Client: The target is a (+)-neomenthol dehydrogenase-like protein from rosids: MGETAKRYAVVTGANKGIGFEIVKQLASAGIKVVLTARDEKRGLHALQTLKTYGLSDFVAFHQLDVADDASVASLADFVKSQFGKLDILV

The starting antibody Fv is: VH: QVQLVQSGAEVKKPGSSVKVSCKASGGTFRYYAISWVRQAPGQGLEYLGEVILNYEIINYNKKFKGRVTITADKSTSTAYMELSSLRSEDTAVYYCARGDISGYSISYNYKYWGQGTMVTVSS VL: DVVMTQSPLSLPVTLGQPASISCRSSQSLQSSNGNNGLNWFQQRPGQSPRRLIYKASNRDSGVPDRFSGSGSGTDFTLKISRVEAEDVGVYYCMQDRFLQVTFGQGTKLEIK

A model of the two together, with the target as the first chain:
């Protein structure tokens, strides 16, 4: 019931395909999700699409290039500052 | 504080086009959308479409797709709405609007409204 | 598209008396976190719309406490506990749960 029971997820490569479907399923289950993508424009477009499903309250976007240490560190700082923890990584 | 300032009133002939601007200033939101809403005289409010200003990510009301073109200039924080093939039924006040929720989601709950732009189409 | 239906469309009210406006949606506006994507706007004659209520029940700052919103899912109500002369105008409900934003038809509030 309380806020401390909330689950938080990060989904890599999530602007399309299987990653996007995972975001939809996690958000539909009430899990707060960070949708990540290498391309910021494609990620923001995916957020807009999630609004057609009524899921935008559960999903944030953050840029991620897994081959870029600074990008990975930026995401880690974002997760720490916003959630304090991470429960699910896909 | 967020302000939305629109371009001035227009008088147009049927068959022509009109382009209305909406300049946003103030606020600290990372991502935001500017939405366009019109109101014919004595009538209700009607959504036309929106743009997420950062990357021109656009949604159109399907009723108006094909006649409405929405664009943005992120360097000036300005959104534009162009309506083509004007008819007398397009006479309306055209508003821009924006939400106030900050953070990592985009809000469309229209806290902030422009002053409106009267577009009159007469033959 | 989500159809928003307001009632009544015309609402004559005696000063100092309560007023109530209903808004129904063709689809649920409640997301799984309990939030409702339903907003209320006031438009005074000759002015831009002004947001009064967001997320069904949250009053904007600067909005008098005689205004309150309630409801969830598909049925929502705006109440004015005691109507004042400055409340004359048209009131709209609007849903923003889904990308295609839609408005109710409007309710014209007049002092009789």
């Amino acid at each position: 019931m309380g806020e401390t029971a909330k689950r938080y997820a990060v989904v890599t490569g999530a602007n399309k395909g299987i990653g996007f479907e995972i975001v939809k399923q996690l958000a539909s289950a009430g899990i707060k999700v960070v949708l990540t993508a290498r391309d910021e424009k494609r990620g923001l477009h995916a957020l807009q699409t999630l609004k057609t499903y009524g899921l935008s309250d559960f999903v944030a976007f953050h840029q991620l290039d897994v081959a870029d240490d600074a990008s990975v560190a930026s995401l880690a700082d974002f997760v720490k500052s916003q959630f304090g923890k991470l429960d699910i990584l896909v | 504080q967020v302000q939305l300032v629109q371009s001035g009133a227009e008088v147009k002939k049927p068959g022509s086009s009109v382009k209305v601007s909406c300049k946003a200033s103030g606020g600290t939101f990372r991502y935001y959308a500017i939405s366009w809403v019109r109101q014919a005289p004595g009538q209700g409010l009607e959504y036309l479409g929106e743009v997420i200003l950062n990357y021109e990510i656009i949604n159109y009301n399907k009723k108006f797709k094909g006649r409405v073109t929405i664009t943005a200039d992120k360097s000036t924080s300005t959104a534009y709405m162009e309506l083509s093939s004007l008819r007398s039924e397009d006479t309306a006040v055209y508003y821009c609007a924006r939400g106030d929720i900050s953070g990592y989601s985009i809000s469309y709950n229209y806290k902030y409204w422009g002053q409106g732009t009267m577009v009159t189409v007469s033959s | 598209d989500v159809v928003m239906t307001q009632s009544p469309l015309s609402l004559p009210v005696t000063l100092g008396q309560p007023a109530s406006i209903s808004c129904r949606s063709s689809q649920s506006l409640q997301s799984s976190n309990g939030n409702n994507g339903l907003n209320w706007f006031q438009q005074r004659p000759g002015q831009s719309p002004r947001r009064l209520i967001y997320k069904a029940s949250n009053r904007d700052s600067g909005v008098p406490d005689r205004f309150s919103g309630s409801g969830s899912g598909t049925d929502f109500t705006l109440k004015i506990s005691r109507v004042e002369a400055e409340d004359v105008g048209v009131y709209y409900c609007m849903q923003d749960r889904f990308l295609q934003v839609t408005f109710g038809q409007g309710t014209k509030l007049e002092i009789k």

Consultant: All structures and effects here come from computer predictions, and real binding may differ.

Client: Numbering each chain sequentially, with H: for heavy, L: for light and no prefix for the target, what does H:Y55R/H:Y104V do?

Consultant: It is predicted to diminish binding. Originally, H:Y55 hydrogen-bonds to E40 and lies against K41 and L44, while H:Y104 rests on V59 and A60. The mutant cannot be placed reliably, so its contacts are unknown. The starting design remains our reference, the best so far.

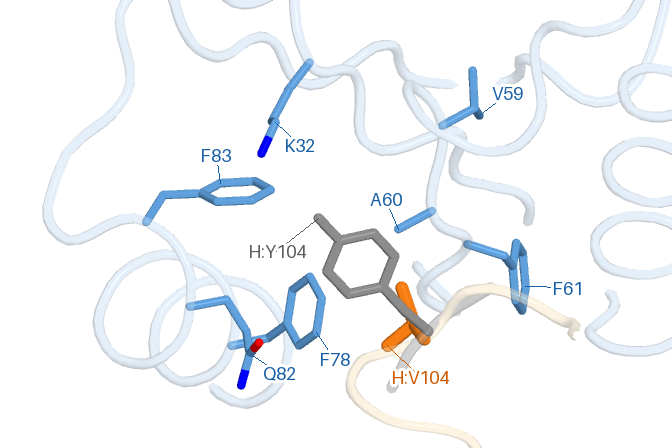
H:Y104V near V59, A60 and F78, with the old side chain gray, the new one orange and target residues blue. Dashes in these pictures mark polar contacts in a single prediction; the description keeps to bonds found in a majority of the models.

Client: What about H:Y104I/L:N33E?

Consultant: This pair is also expected to diminish binding. It alters the residues touching V59, A60 and F58, but with no trustworthy pose, the cause stays open.

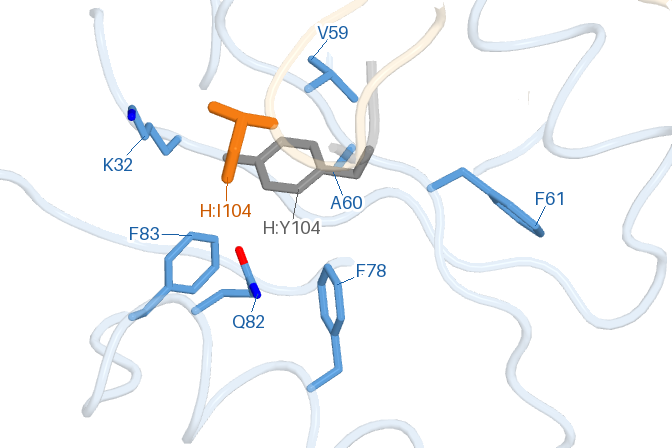
H:Y104I laid onto the earlier pose, near V59, A60 and F78.

Client: And L:F98S/L:L99W?

Consultant: Predicted binding diminishes. In the reference, L:F98 covers Y53 and G54, and L:L99 nestles against Q48, K51 and T52. Losing a ring or crowding that helix could hurt, though the mutant's placement is too uncertain to tell.

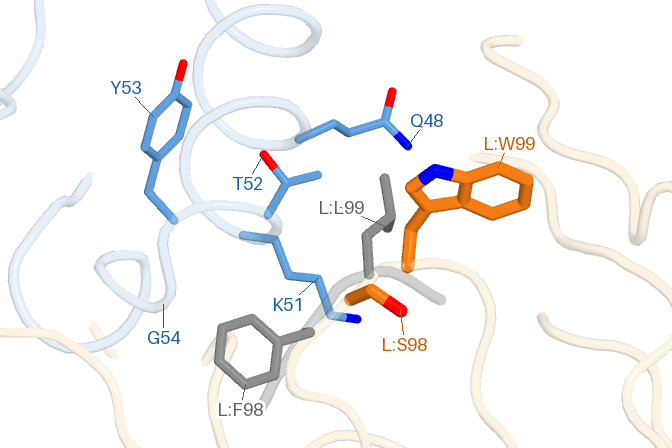
L:F98S/L:L99W beside Q48, K51, T52, Y53 and G54.

Client: How does H:Y104I/L:R97K fare?

Consultant: Modelled binding is about unchanged, so the reference stays. H:I104 keeps A60 but not V59, while L:K97 settles against G54, which the arginine only grazed. New contacts from H:Y31 to F61 and from L:S32 to the A27 backbone bring no net benefit.

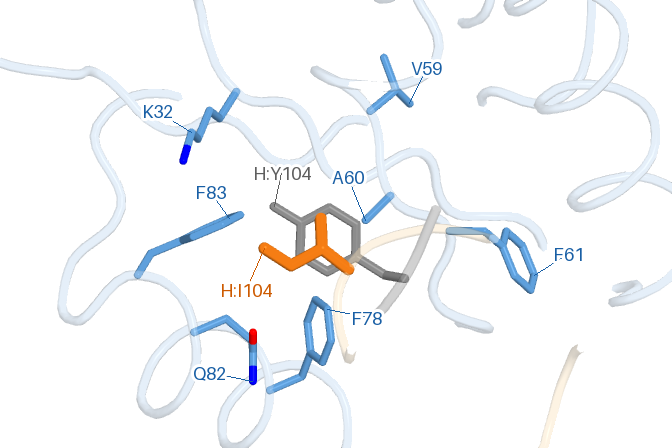
H:Y104I with V59, A60, F61 and F78.

Client: What happens with L:R97K/L:V101L?

Consultant: It is predicted to boost binding and becomes the reference. L:K97 again meets G54, H:S107 gains a hydrogen bond to D57, and H:Y104 leaves V59. Neither valine nor leucine at L:101 touches the target steadily, so any effect there is presumably indirect. Neither substitution can take sole credit.

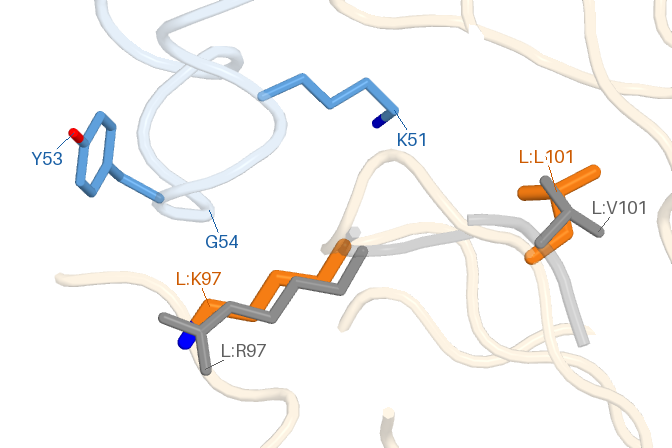
L:R97K/L:V101L, shown with K51, Y53 and G54.

Client: And H:G103L/L:S31Q?

Consultant: The prediction is a boost to binding, and both substitutions carry forward. The glycine only skimmed A60 and F78, whereas H:L103 lies against L44 and F61 and forms a backbone-to-backbone hydrogen bond with F61. Covering that hydrophobic patch plausibly helps, but the light chain changes too. L:Q31 touches D57 without the serine's hydrogen bond, and L:S32 now bonds to D57. The H:S107 bond to D57 and the L:N33 contact with F58 disappear.

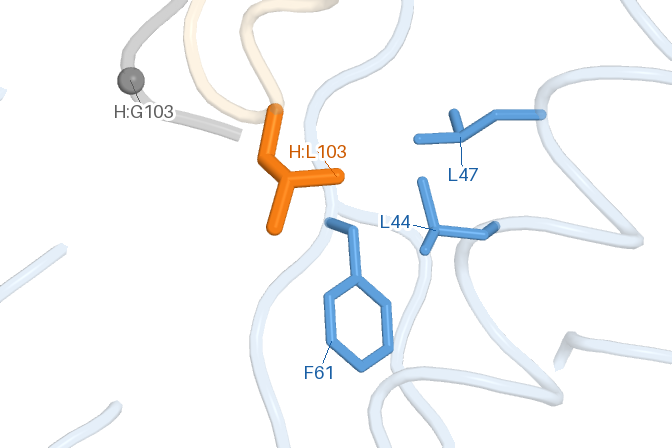
H:G103L near L44, L47 and F61, with the old binder laid onto the new pose.

Client: What does H:I58L/H:Y108E do?

Consultant: It is predicted to diminish binding greatly. H:L58 gains a backbone hydrogen bond to Q48, which the isoleucine hardly reached. However, H:Y108 lay against K51, and the glutamate finds no lasting partner. The pose shifts, and H:E50 and H:I52 lose Q48. Perhaps a ring along this lysine's hydrocarbon stem suits it better than an opposite charge.

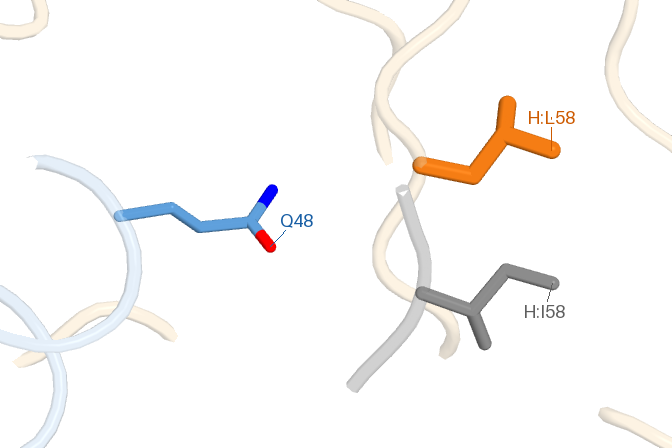
H:I58L beside Q48.

Client: How about H:L103E/H:I106T?

Consultant: Expected binding diminishes sharply. H:E103 loses the leucine's hold on L44 and F61, including the backbone bond. H:T106 gives up the isoleucine's contact with L47 while adding hydrogen bonds to K51, S56 and D57. These polar links apparently cannot replace what is lost on the hydrophobic patch.

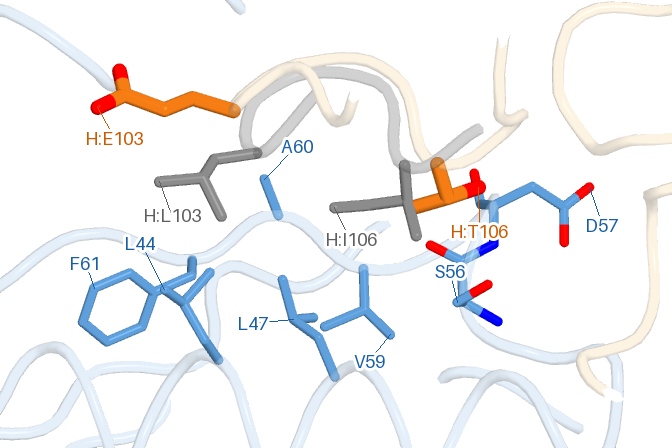
H:L103E/H:I106T among L44, L47, S56, D57 and F61.

Client: And H:Y104I/L:Q31G?

Consultant: This mutant is predicted to boost binding, making it the new reference. By now H:Y104 sits against F78, and the isoleucine reaches both F78 and Q82. L:G31 largely releases D57, L:N33 gains a hydrogen bond to K6, and L:K97 loses a backbone bond to K51. Earlier mutants containing H:Y104I brought no gain, so the benefit may depend on the glycine or the changed surroundings.

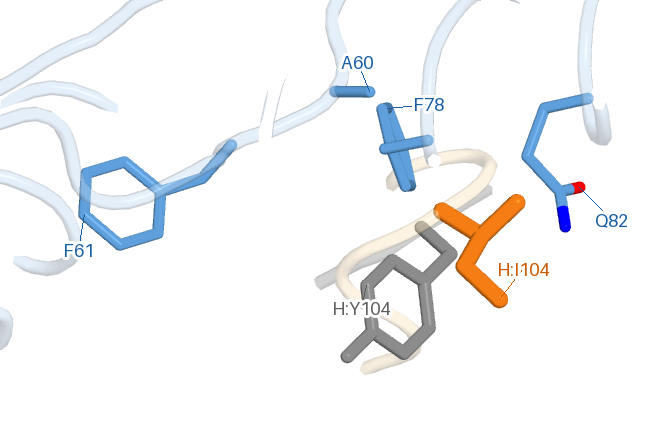
H:Y104I near A60, F61, F78 and Q82.

Client: What comes of L:N33K/L:F98Y?

Consultant: Predicted binding holds level, and neither substitution is kept. L:K33 loses the asparagine's hydrogen bond to K6, and the H:L103 side chain slips off F61. L:Y98 covers Y53 and G54 as phenylalanine did, suggesting that the added hydroxyl is tolerated.

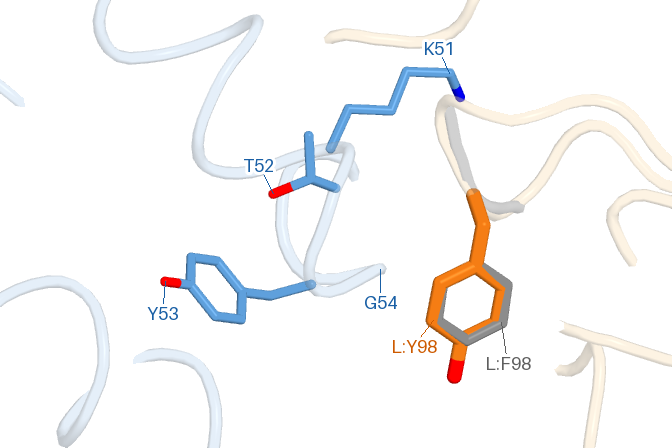
L:F98Y beside K51, T52, Y53 and G54.

Client: And H:I106L/L:F98Y?

Consultant: Little change in binding is expected, so the reference stands. H:L106 preserves the contacts with L47 and S56 and the backbone pairing with V59, and also reaches A60 and F61. L:Y98 again keeps the ring's partners. Touching more residues does not necessarily improve a design.

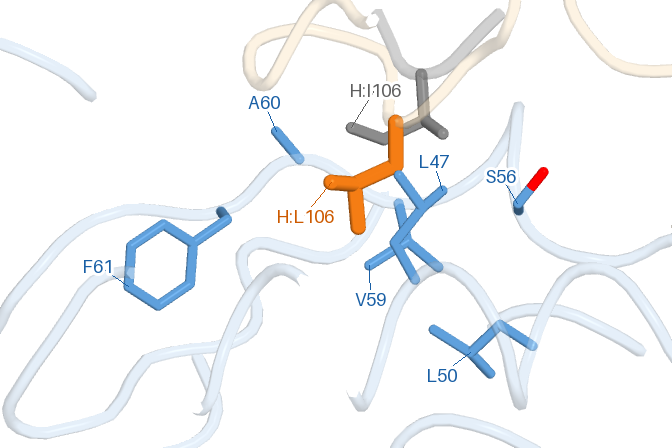
H:I106L among L47, S56, V59, A60 and F61.

Client: What about H:I52V/H:L103I?

Consultant: It is predicted to diminish binding markedly. H:V52 still meets Q48, and H:I103 retains the backbone bond to F61, but its side chain moves from F61 to L47. Elsewhere, H:I57 loses its backbone bond to Q48, H:I104 leaves Q82 and H:Y55 no longer leans on E40. Branching closer to the backbone may fit poorly at H:103, although that substitution is not isolated.

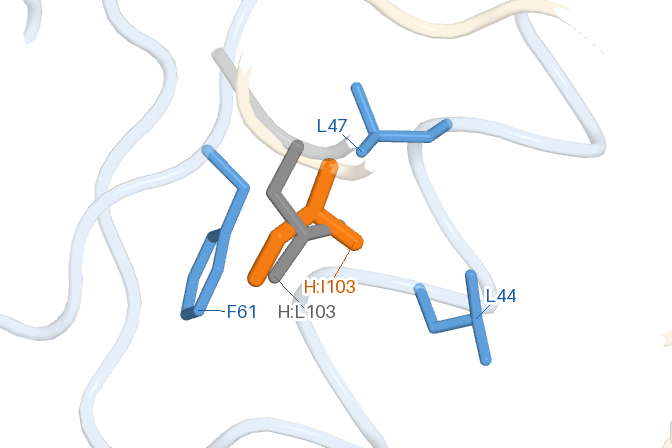
H:L103I with L44, L47 and F61.

Client: How does L:G31E/L:F98M do?

Consultant: Modelled binding is greatly diminished. Where glycine had no side chain, L:E31 puts a negative charge near D57, which probably repels it. L:M98 touches T52 instead of the ring's partners, Y53 and G54, and L:S32 loses its bond to the D57 backbone. Either substitution could be responsible.

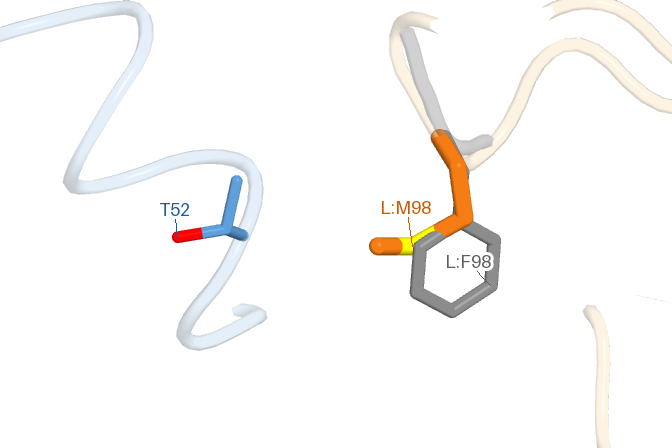
L:F98M near T52, with the old binder laid onto the new pose.

Client: And H:R30I/H:L103E?

Consultant: The pair is expected to diminish binding severely. H:R30 only brushed E40, and the isoleucine has no stable contact. H:E103 again forfeits both the backbone bond and the close fit with F61. Both mutants with this glutamate fare badly, which suggests that the patch disfavors a carboxylate.

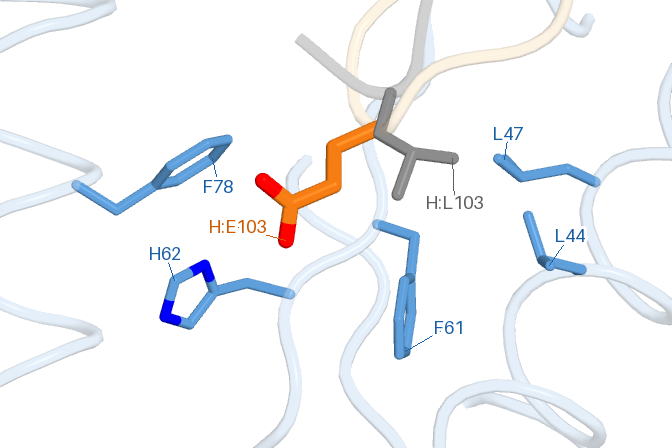
H:L103E near L44, L47, F61 and F78.

Client: What does H:Y55L/L:G31R give?

Consultant: Much diminished binding is predicted. H:L55 stays against K41 and L44 and adds a backbone bond to K41, but lacks the hydroxyl for bonding to E40. L:R31 touches D57 without forming a salt bridge. The bonds from H:I57 to Q48 and L:N33 to K6 vanish, and a salt bridge from H:R30 to E40 evidently does not compensate.

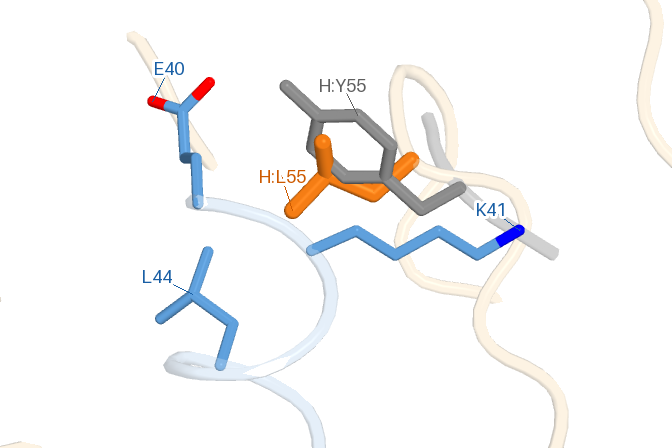
H:Y55L beside E40, K41 and L44.

Client: And H:Y55N/H:I104F?

Consultant: This too is predicted to diminish binding strongly. Of the tyrosine's partners, H:N55 keeps only K41, while H:F104 holds F78 but trades Q82 for A60. The same bonds to Q48 and K6 are lost. Every replacement of H:Y55 accompanies a setback, so its ring and hydroxyl probably matter, though it never changes alone.

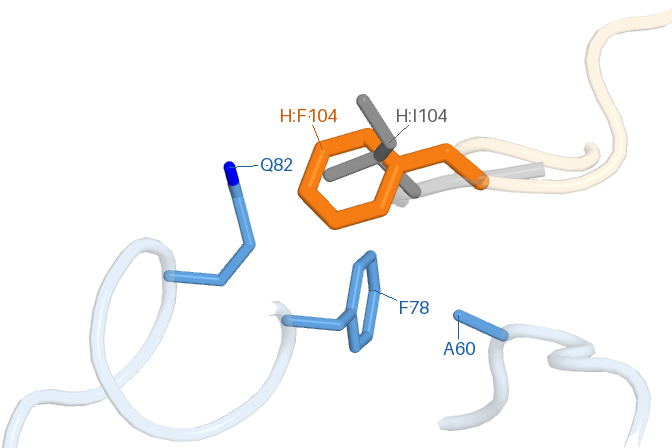
H:I104F with A60, F78 and Q82.

Client: Which design is best overall?

Consultant: The one carrying H:G103L/H:Y104I/L:S31G/L:R97K/L:V101L. Together these are predicted to boost binding greatly over the start, with moderate confidence in the modelled interface. Its sequence is: VH: QVQLVQSGAEVKKPGSSVKVSCKASGGTFRYYAISWVRQAPGQGLEYLGEVILNYEIINYNKKFKGRVTITADKSTSTAYMELSSLRSEDTAVYYCARGDISLISISYNYKYWGQGTMVTVSS VL: DVVMTQSPLSLPVTLGQPASISCRSSQSLQGSNGNNGLNWFQQRPGQSPRRLIYKASNRDSGVPDRFSGSGSGTDFTLKISRVEAEDVGVYYCMQDKFLQLTFGQGTKLEIK

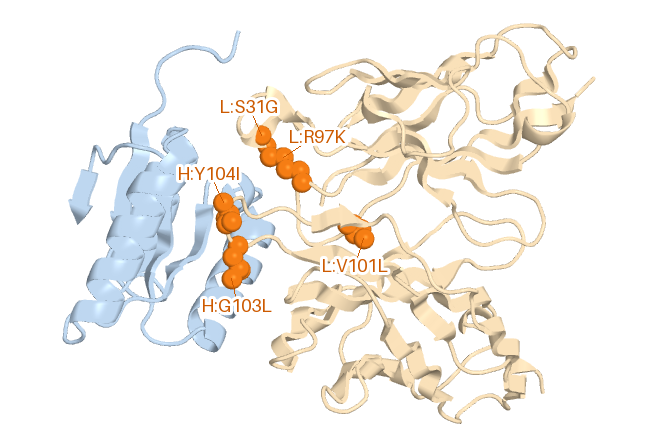
The whole final complex, with the target pale blue, the binder pale orange and side chains differing from the start as orange spheres.

Client: What does this target want from a binder?

Consultant: The predictions favor a hydrophobic third heavy-chain loop that pairs its backbone with the target strand at V59 and F61. That means leucine at H:103 against F61, isoleucine at H:104 against F78 and Q82, and isoleucine or leucine at H:106 against L47.

Along the helix, they favor tyrosines at H:31 and H:55, which bond to E40 while covering L44, and at H:108 against K51. H:E50, H:I52, H:I57 and L:L99 surround Q48. In the light chain, phenylalanine or tyrosine suits L:98 over Y53 and G54, and glycine at L:31 sits well beside L:S32, which bonds to D57. L:K97 and L:L101 are favored as a pair.

Because substitutions come in pairs, these preferences are inferences. The predictions argue against glutamate at H:103, H:108 or L:31, against removing the rings at H:55 or L:98, and against assuming that isoleucine can stand in for leucine at H:103.